The target was a DNA-binding MarR family transcriptional regulator from Actinomycetes.

Target sequence: MSKRVVIGEIAMELRQLQQSFDVFDEAAAARLGLNRTDLRCLDVVLADGPVPAGQISLALKLSPAATTTVIDRLERAGMVFRSPDPGNRRRVLVAATDAARSAETEIFVPVGQAGAQALQEYGPDELAIILDFLRTARRVQEEQTARVRTLS

Starting minibinder sequence: MTLQERQRKAFGEQLEELVAAFKAVLEAEKRGASKEELNRAYLRFYRAFKAVIVDGLPVLNRMLEELLEEAS

Every structure and every effect on binding described here came from computation rather than experiment.

## Mutant 1: Glu16Asp

The starting design was our first reference. In its first helix, Glu16, which formed a salt bridge with target Arg138, was shortened to aspartate. Predicted binding was unchanged. Aspartate made the same bridge, so either length of acid apparently served.

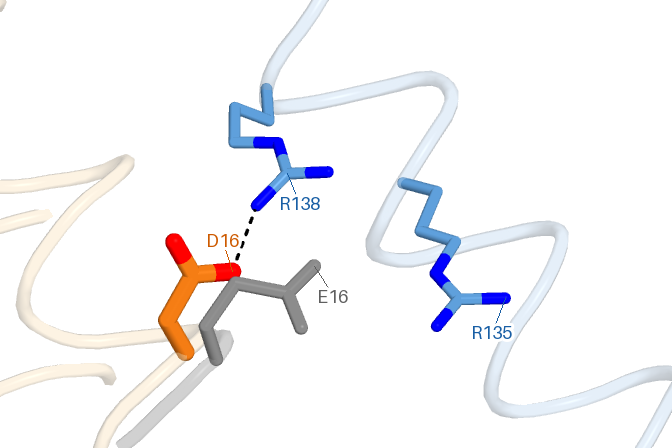
Glu16Asp near target Arg135 and Arg138, with the old side chain gray, the new one orange and target residues blue. Only one of the repeated predictions is pictured each time, with dashes for its possible hydrogen bonds; the discussion ignores those that don't recur across predictions.

## Mutant 2: Tyr42Glu

Over in the binder's second helix, Tyr42Glu replaced a ring lying against target Val109, Gly112 and Gln113. The modelled interaction got weaker. This mutant could not be placed reliably on the target, but a charged side chain was probably a poor replacement for that broad packing surface.

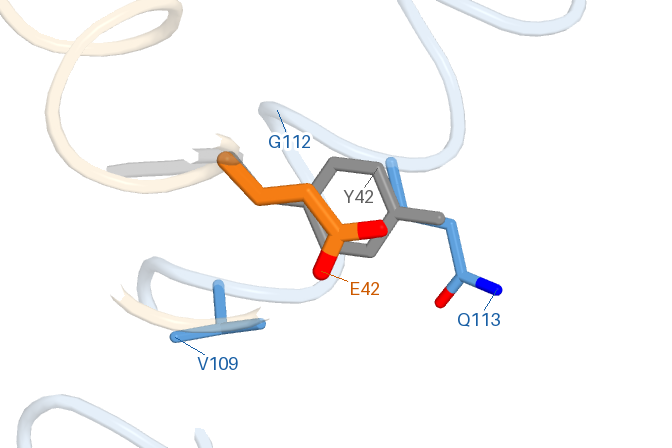
Tyr42Glu with target Val109, Gly112 and Gln113.

## Mutant 3: Phe45Thr

One turn along, the binder's Phe45 covered target Gly112, Gly115, Ala116 and Leu119. Changing it to threonine reduced predicted binding. No trustworthy bound arrangement emerged, though we might infer that threonine was too short to fill the hollow left by the target's glycines.

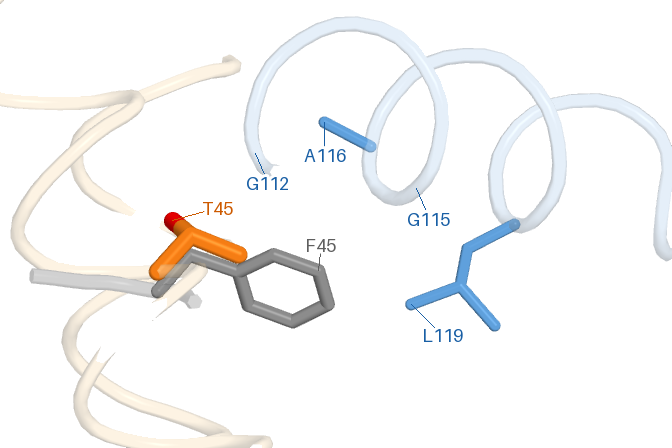
Phe45Thr with target Gly112, Gly115, Ala116 and Leu119.

## Mutant 4: Leu68Phe

Near the end of the second helix, Leu68Phe enlarged a residue touching target Arg4, Ile7 and Gly8. The modelled interaction held steady. The ring kept Arg4 and Gly8 but lost Ile7, and its extra bulk seemed to add nothing.

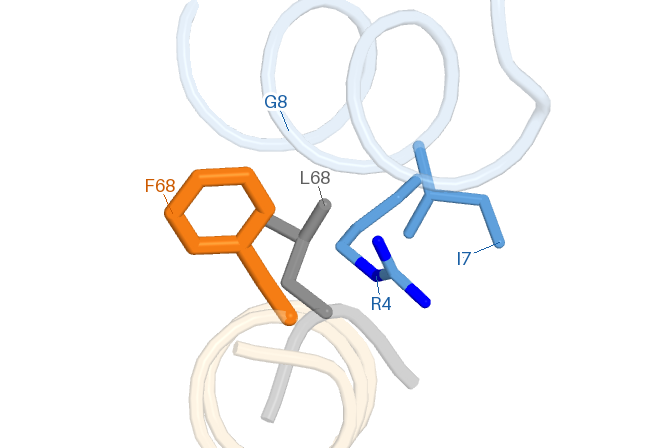
Leu68Phe beside target Arg4, Ile7 and Gly8.

## Mutant 5: Phe45Ala

Back at position 45, Phe45Ala left just a methyl group where the ring had met target Gly112, Gly115, Ala116 and Leu119. Predicted binding was reduced, and again the complex could not be modelled with confidence. Since alanine is nonpolar, lost bulk looked like the problem it shared with threonine.

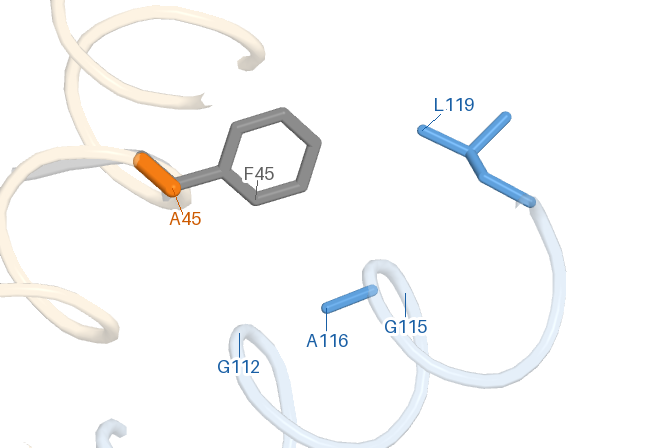
Phe45Ala with target Gly112, Gly115, Ala116 and Leu119.

## Mutant 6: Leu3Glu

Leu3Glu put an acid near the start of the first helix, where leucine had made no consistent contact with the target. Predicted binding improved, and this mutant became the reference.

Glutamate found no regular partner either. Elsewhere, binder Arg8 gained contact with target Thr145, while binder Glu65 lost its salt bridge to target Arg15. An acid can stabilize a helix's amino end, but the contacts themselves offered no clear explanation.

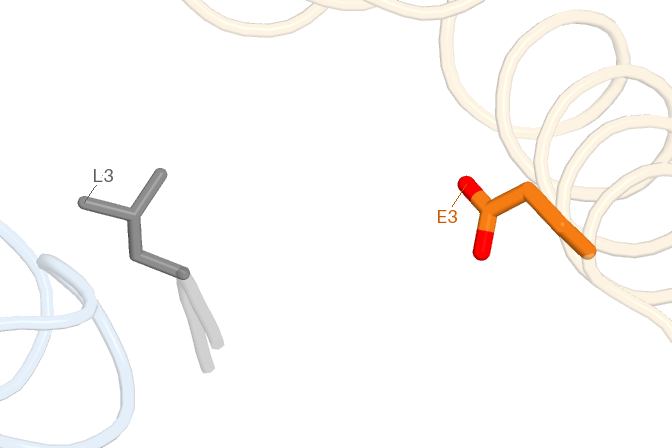
Leu3Glu with the old binder overlaid on the new pose and no target residue close enough to draw.

## Mutant 7: Arg8Val

Next, that first-helix Arg8, now resting against target Thr145, was exchanged for valine. The modelled interaction got stronger, so the substitution joined Leu3Glu in the reference. Valine settled against target Gln141 and Glu142, although binder Val54 lost touch with target Phe21. A compact, nonpolar side chain may have fitted this helix surface better than a long, charged one.

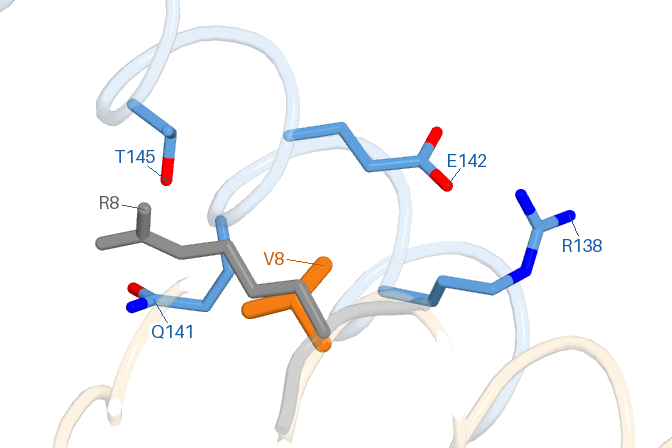
Arg8Val among target Arg138, Gln141, Glu142 and Thr145.

## Mutant 8: Leu60Phe

In the second helix, Leu60Phe introduced a ring where leucine nestled among target Leu14, Phe133 and Leu134. Predicted binding was sharply reduced.

The ring met target Phe133, Ala137 and Val140, leaving both leucines. Salt bridges present in the reference, from binder Glu16 to target Arg135 and binder Lys50 to target Asp43, also disappeared. Phenylalanine probably fitted the pocket poorly and disturbed the wider interface.

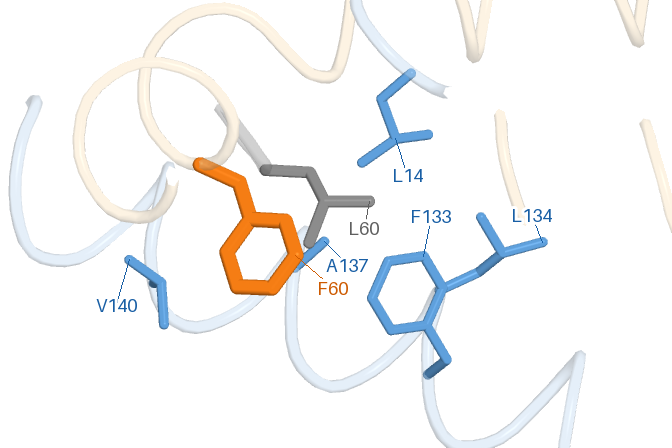
Leu60Phe with target Leu14, Phe133, Leu134, Ala137 and Val140.

## Mutant 9: Glu29Leu

Glu29Leu replaced a first-helix residue that hydrogen-bonded to target Gln120. There was no real change in predicted binding. Leucine only grazed Gln120, suggesting that the bond was dispensable or was offset by new packing elsewhere, such as binder Tyr42 against target Ala116.

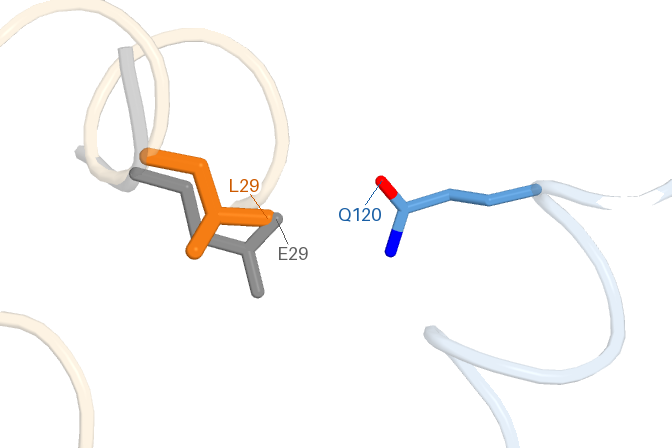
Glu29Leu beside target Gln120.

## Mutant 10: Leu57Gly

Leu57Gly removed a second-helix side chain that leaned on target Leu14 and Gln18. The modelled interaction became stronger, and this substitution was carried into the reference too.

Glycine hardly reached Gln18, but binder Ile53 picked up target Leu14, and binder Tyr46 and Val54 gained contact with target Phe21. Removing the leucine may have let its neighbours settle more snugly, outweighing glycine's usual cost in a helix and the loss of binder Lys50's bridge to target Asp43.

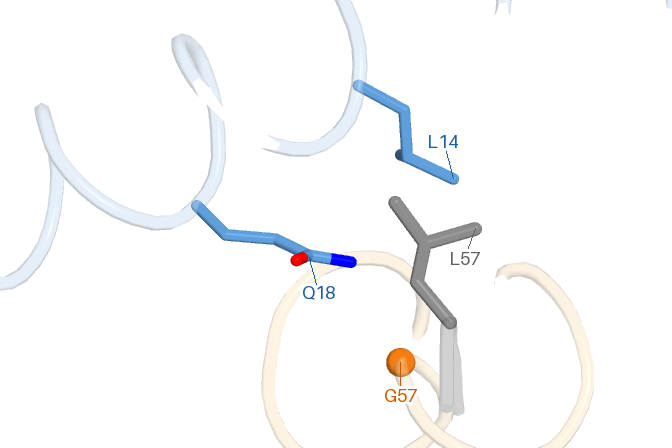
Leu57Gly with target Leu14 and Gln18.

## Mutant 11: Val8Ala

Val8Ala trimmed the first-helix valine that lay against target Gln141 and Glu142. Predicted binding stayed about the same, and the reference kept valine. Alanine touched only Gln141, so the earlier gain here may have owed more to removing arginine than to valine's particular shape.

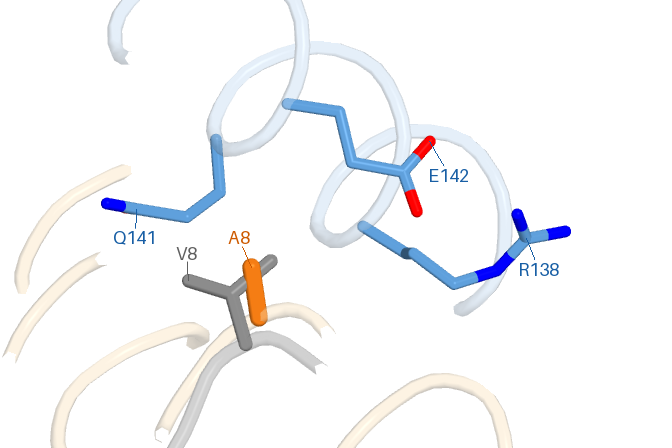
Val8Ala near target Arg138, Gln141 and Glu142.

## Mutant 12: Leu67Ile

Late in the second helix, Leu67Ile moved the branch point of a side chain touching target Ile7. The modelled interaction was neither stronger nor weaker. Isoleucine kept that contact, and binder Gln4 gained a hydrogen bond to target Thr145. Either hydrophobic shape seemed acceptable.

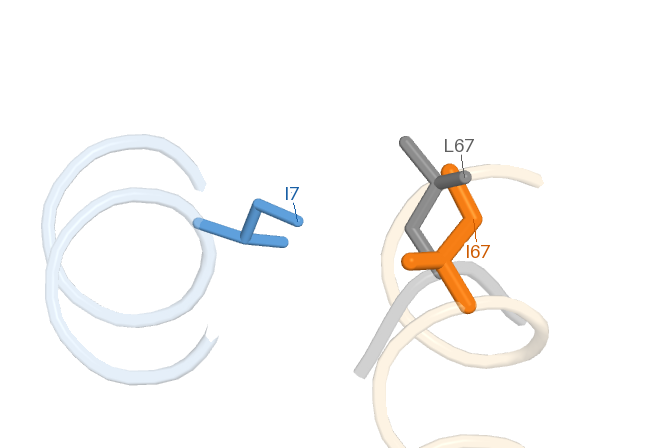
Leu67Ile beside target Ile7.

## Mutant 13: Phe45Trp

Phe45Trp enlarged the binder's ring over target Gly112, Gly115, Ala116 and Leu119. This left predicted binding unchanged. Tryptophan retained all but Gly115, with some added packing by its neighbours. Taken together with threonine and alanine, it suggested that this patch needed a large side chain, and that either aromatic would do.

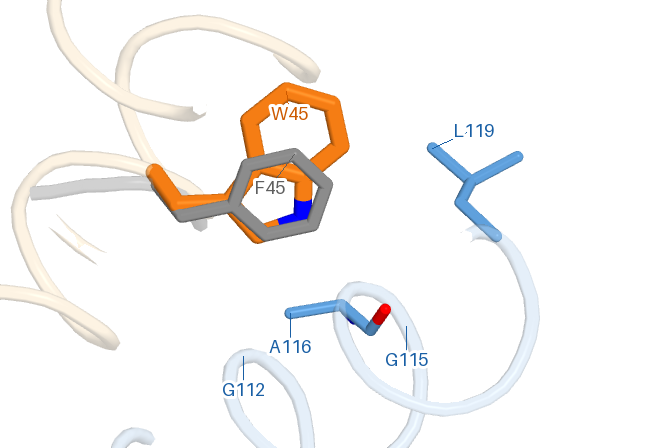
Phe45Trp with target Gly112, Gly115, Ala116 and Leu119.

## Mutant 14: Lys50Arg

The binder's Lys50, midway along the second helix, lay against target Phe21 and formed a salt bridge with target Asp25. With arginine in its place, the modelled interaction was much the same. Both contacts survived, as you might expect from another long, positive side chain.

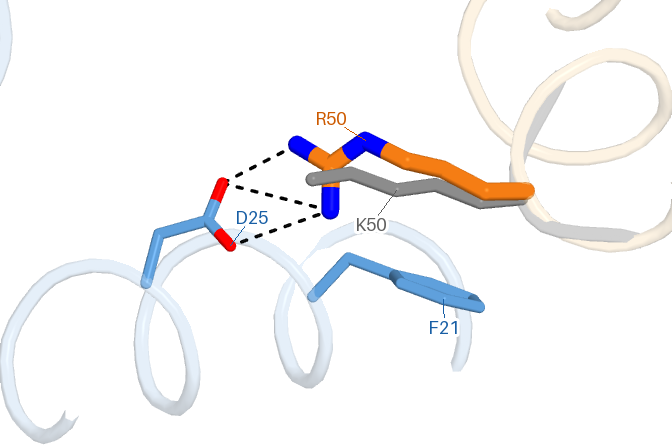
Lys50Arg with target Phe21 and Asp25.

## Mutant 15: Lys50Glu

Lys50Glu then reversed the charge facing target Phe21 and Asp25. Predicted binding was essentially unchanged. Glutamate still touched Phe21 but sat near the like charge of Asp25, and binder Arg47 lost its bridge to target Glu104 while gaining contact with target Phe108. The charge pairing at position 50 apparently contributed little.

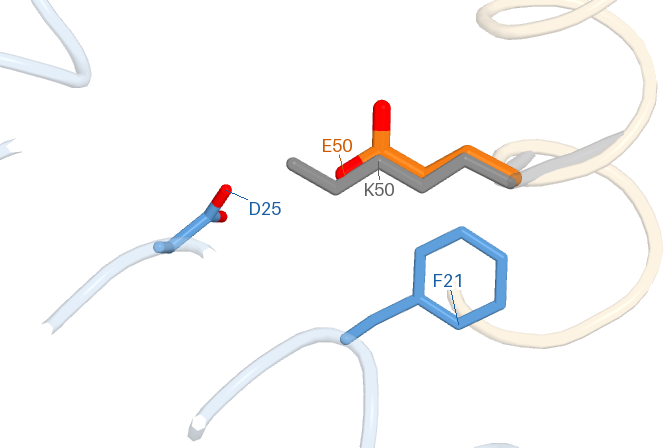
Lys50Glu with target Phe21 and Asp25.

## Mutant 16: Leu60His

Leu60His put a polar ring in place of the second-helix leucine, which now touched target Leu14 and Leu134. The modelled interaction weakened. Histidine kept only Leu14, while binder Ile53 lost that same residue and binder Leu67 lost target Ile7. As with phenylalanine, a flat ring seemed ill suited to this hydrophobic pocket.

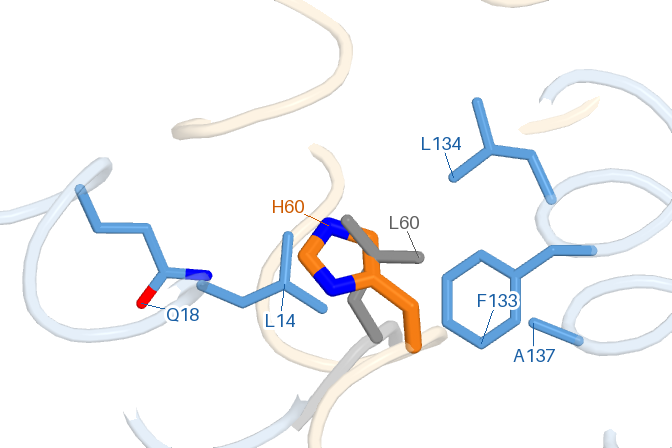
Leu60His among target Leu14, Gln18, Phe133, Leu134 and Ala137.

## Mutant 17: Phe11Leu

In the first helix, Phe11Leu replaced a ring resting on target Arg138. Predicted binding barely moved. Leucine preserved the contact, although binder Glu16 lost its bridge to target Arg135, so an aromatic side chain appeared unnecessary here.

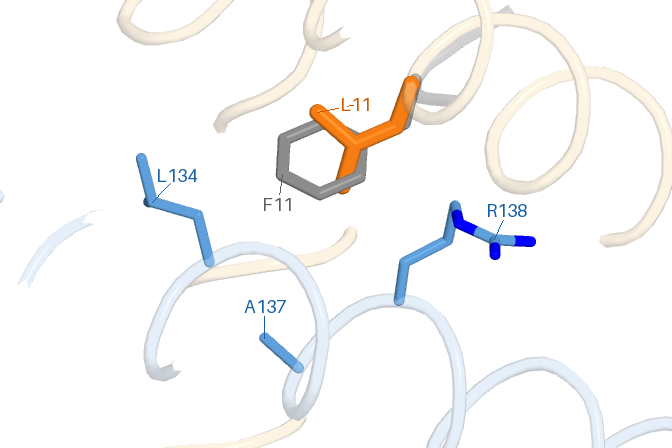
Phe11Leu near target Leu134, Ala137 and Arg138.

## Mutant 18: Phe49Val

Phe49Val shrank a second-helix residue that contacted target Leu17 and Phe21. The modelled interaction remained about as strong. Valine merely brushed Phe21, but binder Tyr46, Ile53 and Val54 also covered that ring, perhaps making the phenylalanine redundant.

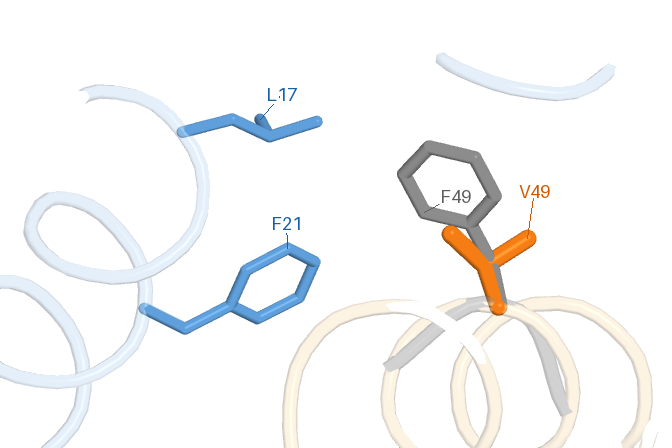
Phe49Val with target Leu17 and Phe21.

## What this target wanted from a binder

The best design overall carried Leu3Glu, Arg8Val and Leu57Gly. Its complex was modelled confidently, and its predicted binding was greatly improved over the start.

Final binder sequence: MTEQERQVKAFGEQLEELVAAFKAVLEAEKRGASKEELNRAYLRFYRAFKAVIVDGGPVLNRMLEELLEEAS

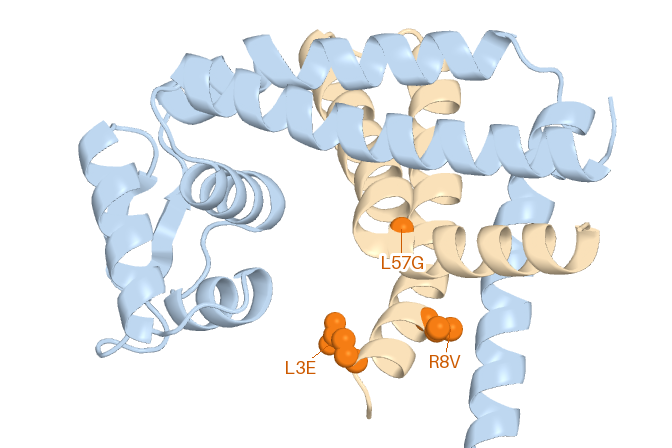
The whole final complex, with the target pale blue, the binder pale orange and side chains that differ from the start as orange spheres.

So what should we take away? Among the binder positions tested, 42, 45 and 60 appeared to carry the interface. The predictions favored tyrosine at 42 and a large aromatic at 45, lying over the target helix around Gly112. At 60 they favored leucine, tucked against target Leu14 and Leu134.

They also favored a small nonpolar residue at binder position 8, glycine over leucine at 57 and, for less clear reasons, glutamate at 3. Positions 11, 16, 29, 49, 50, 67 and 68 tolerated the substitutions tried, even a charge reversal at 50. The changes to avoid, according to the predictions, were an acid at 42, a small side chain at 45 and a ring at 60, above all phenylalanine.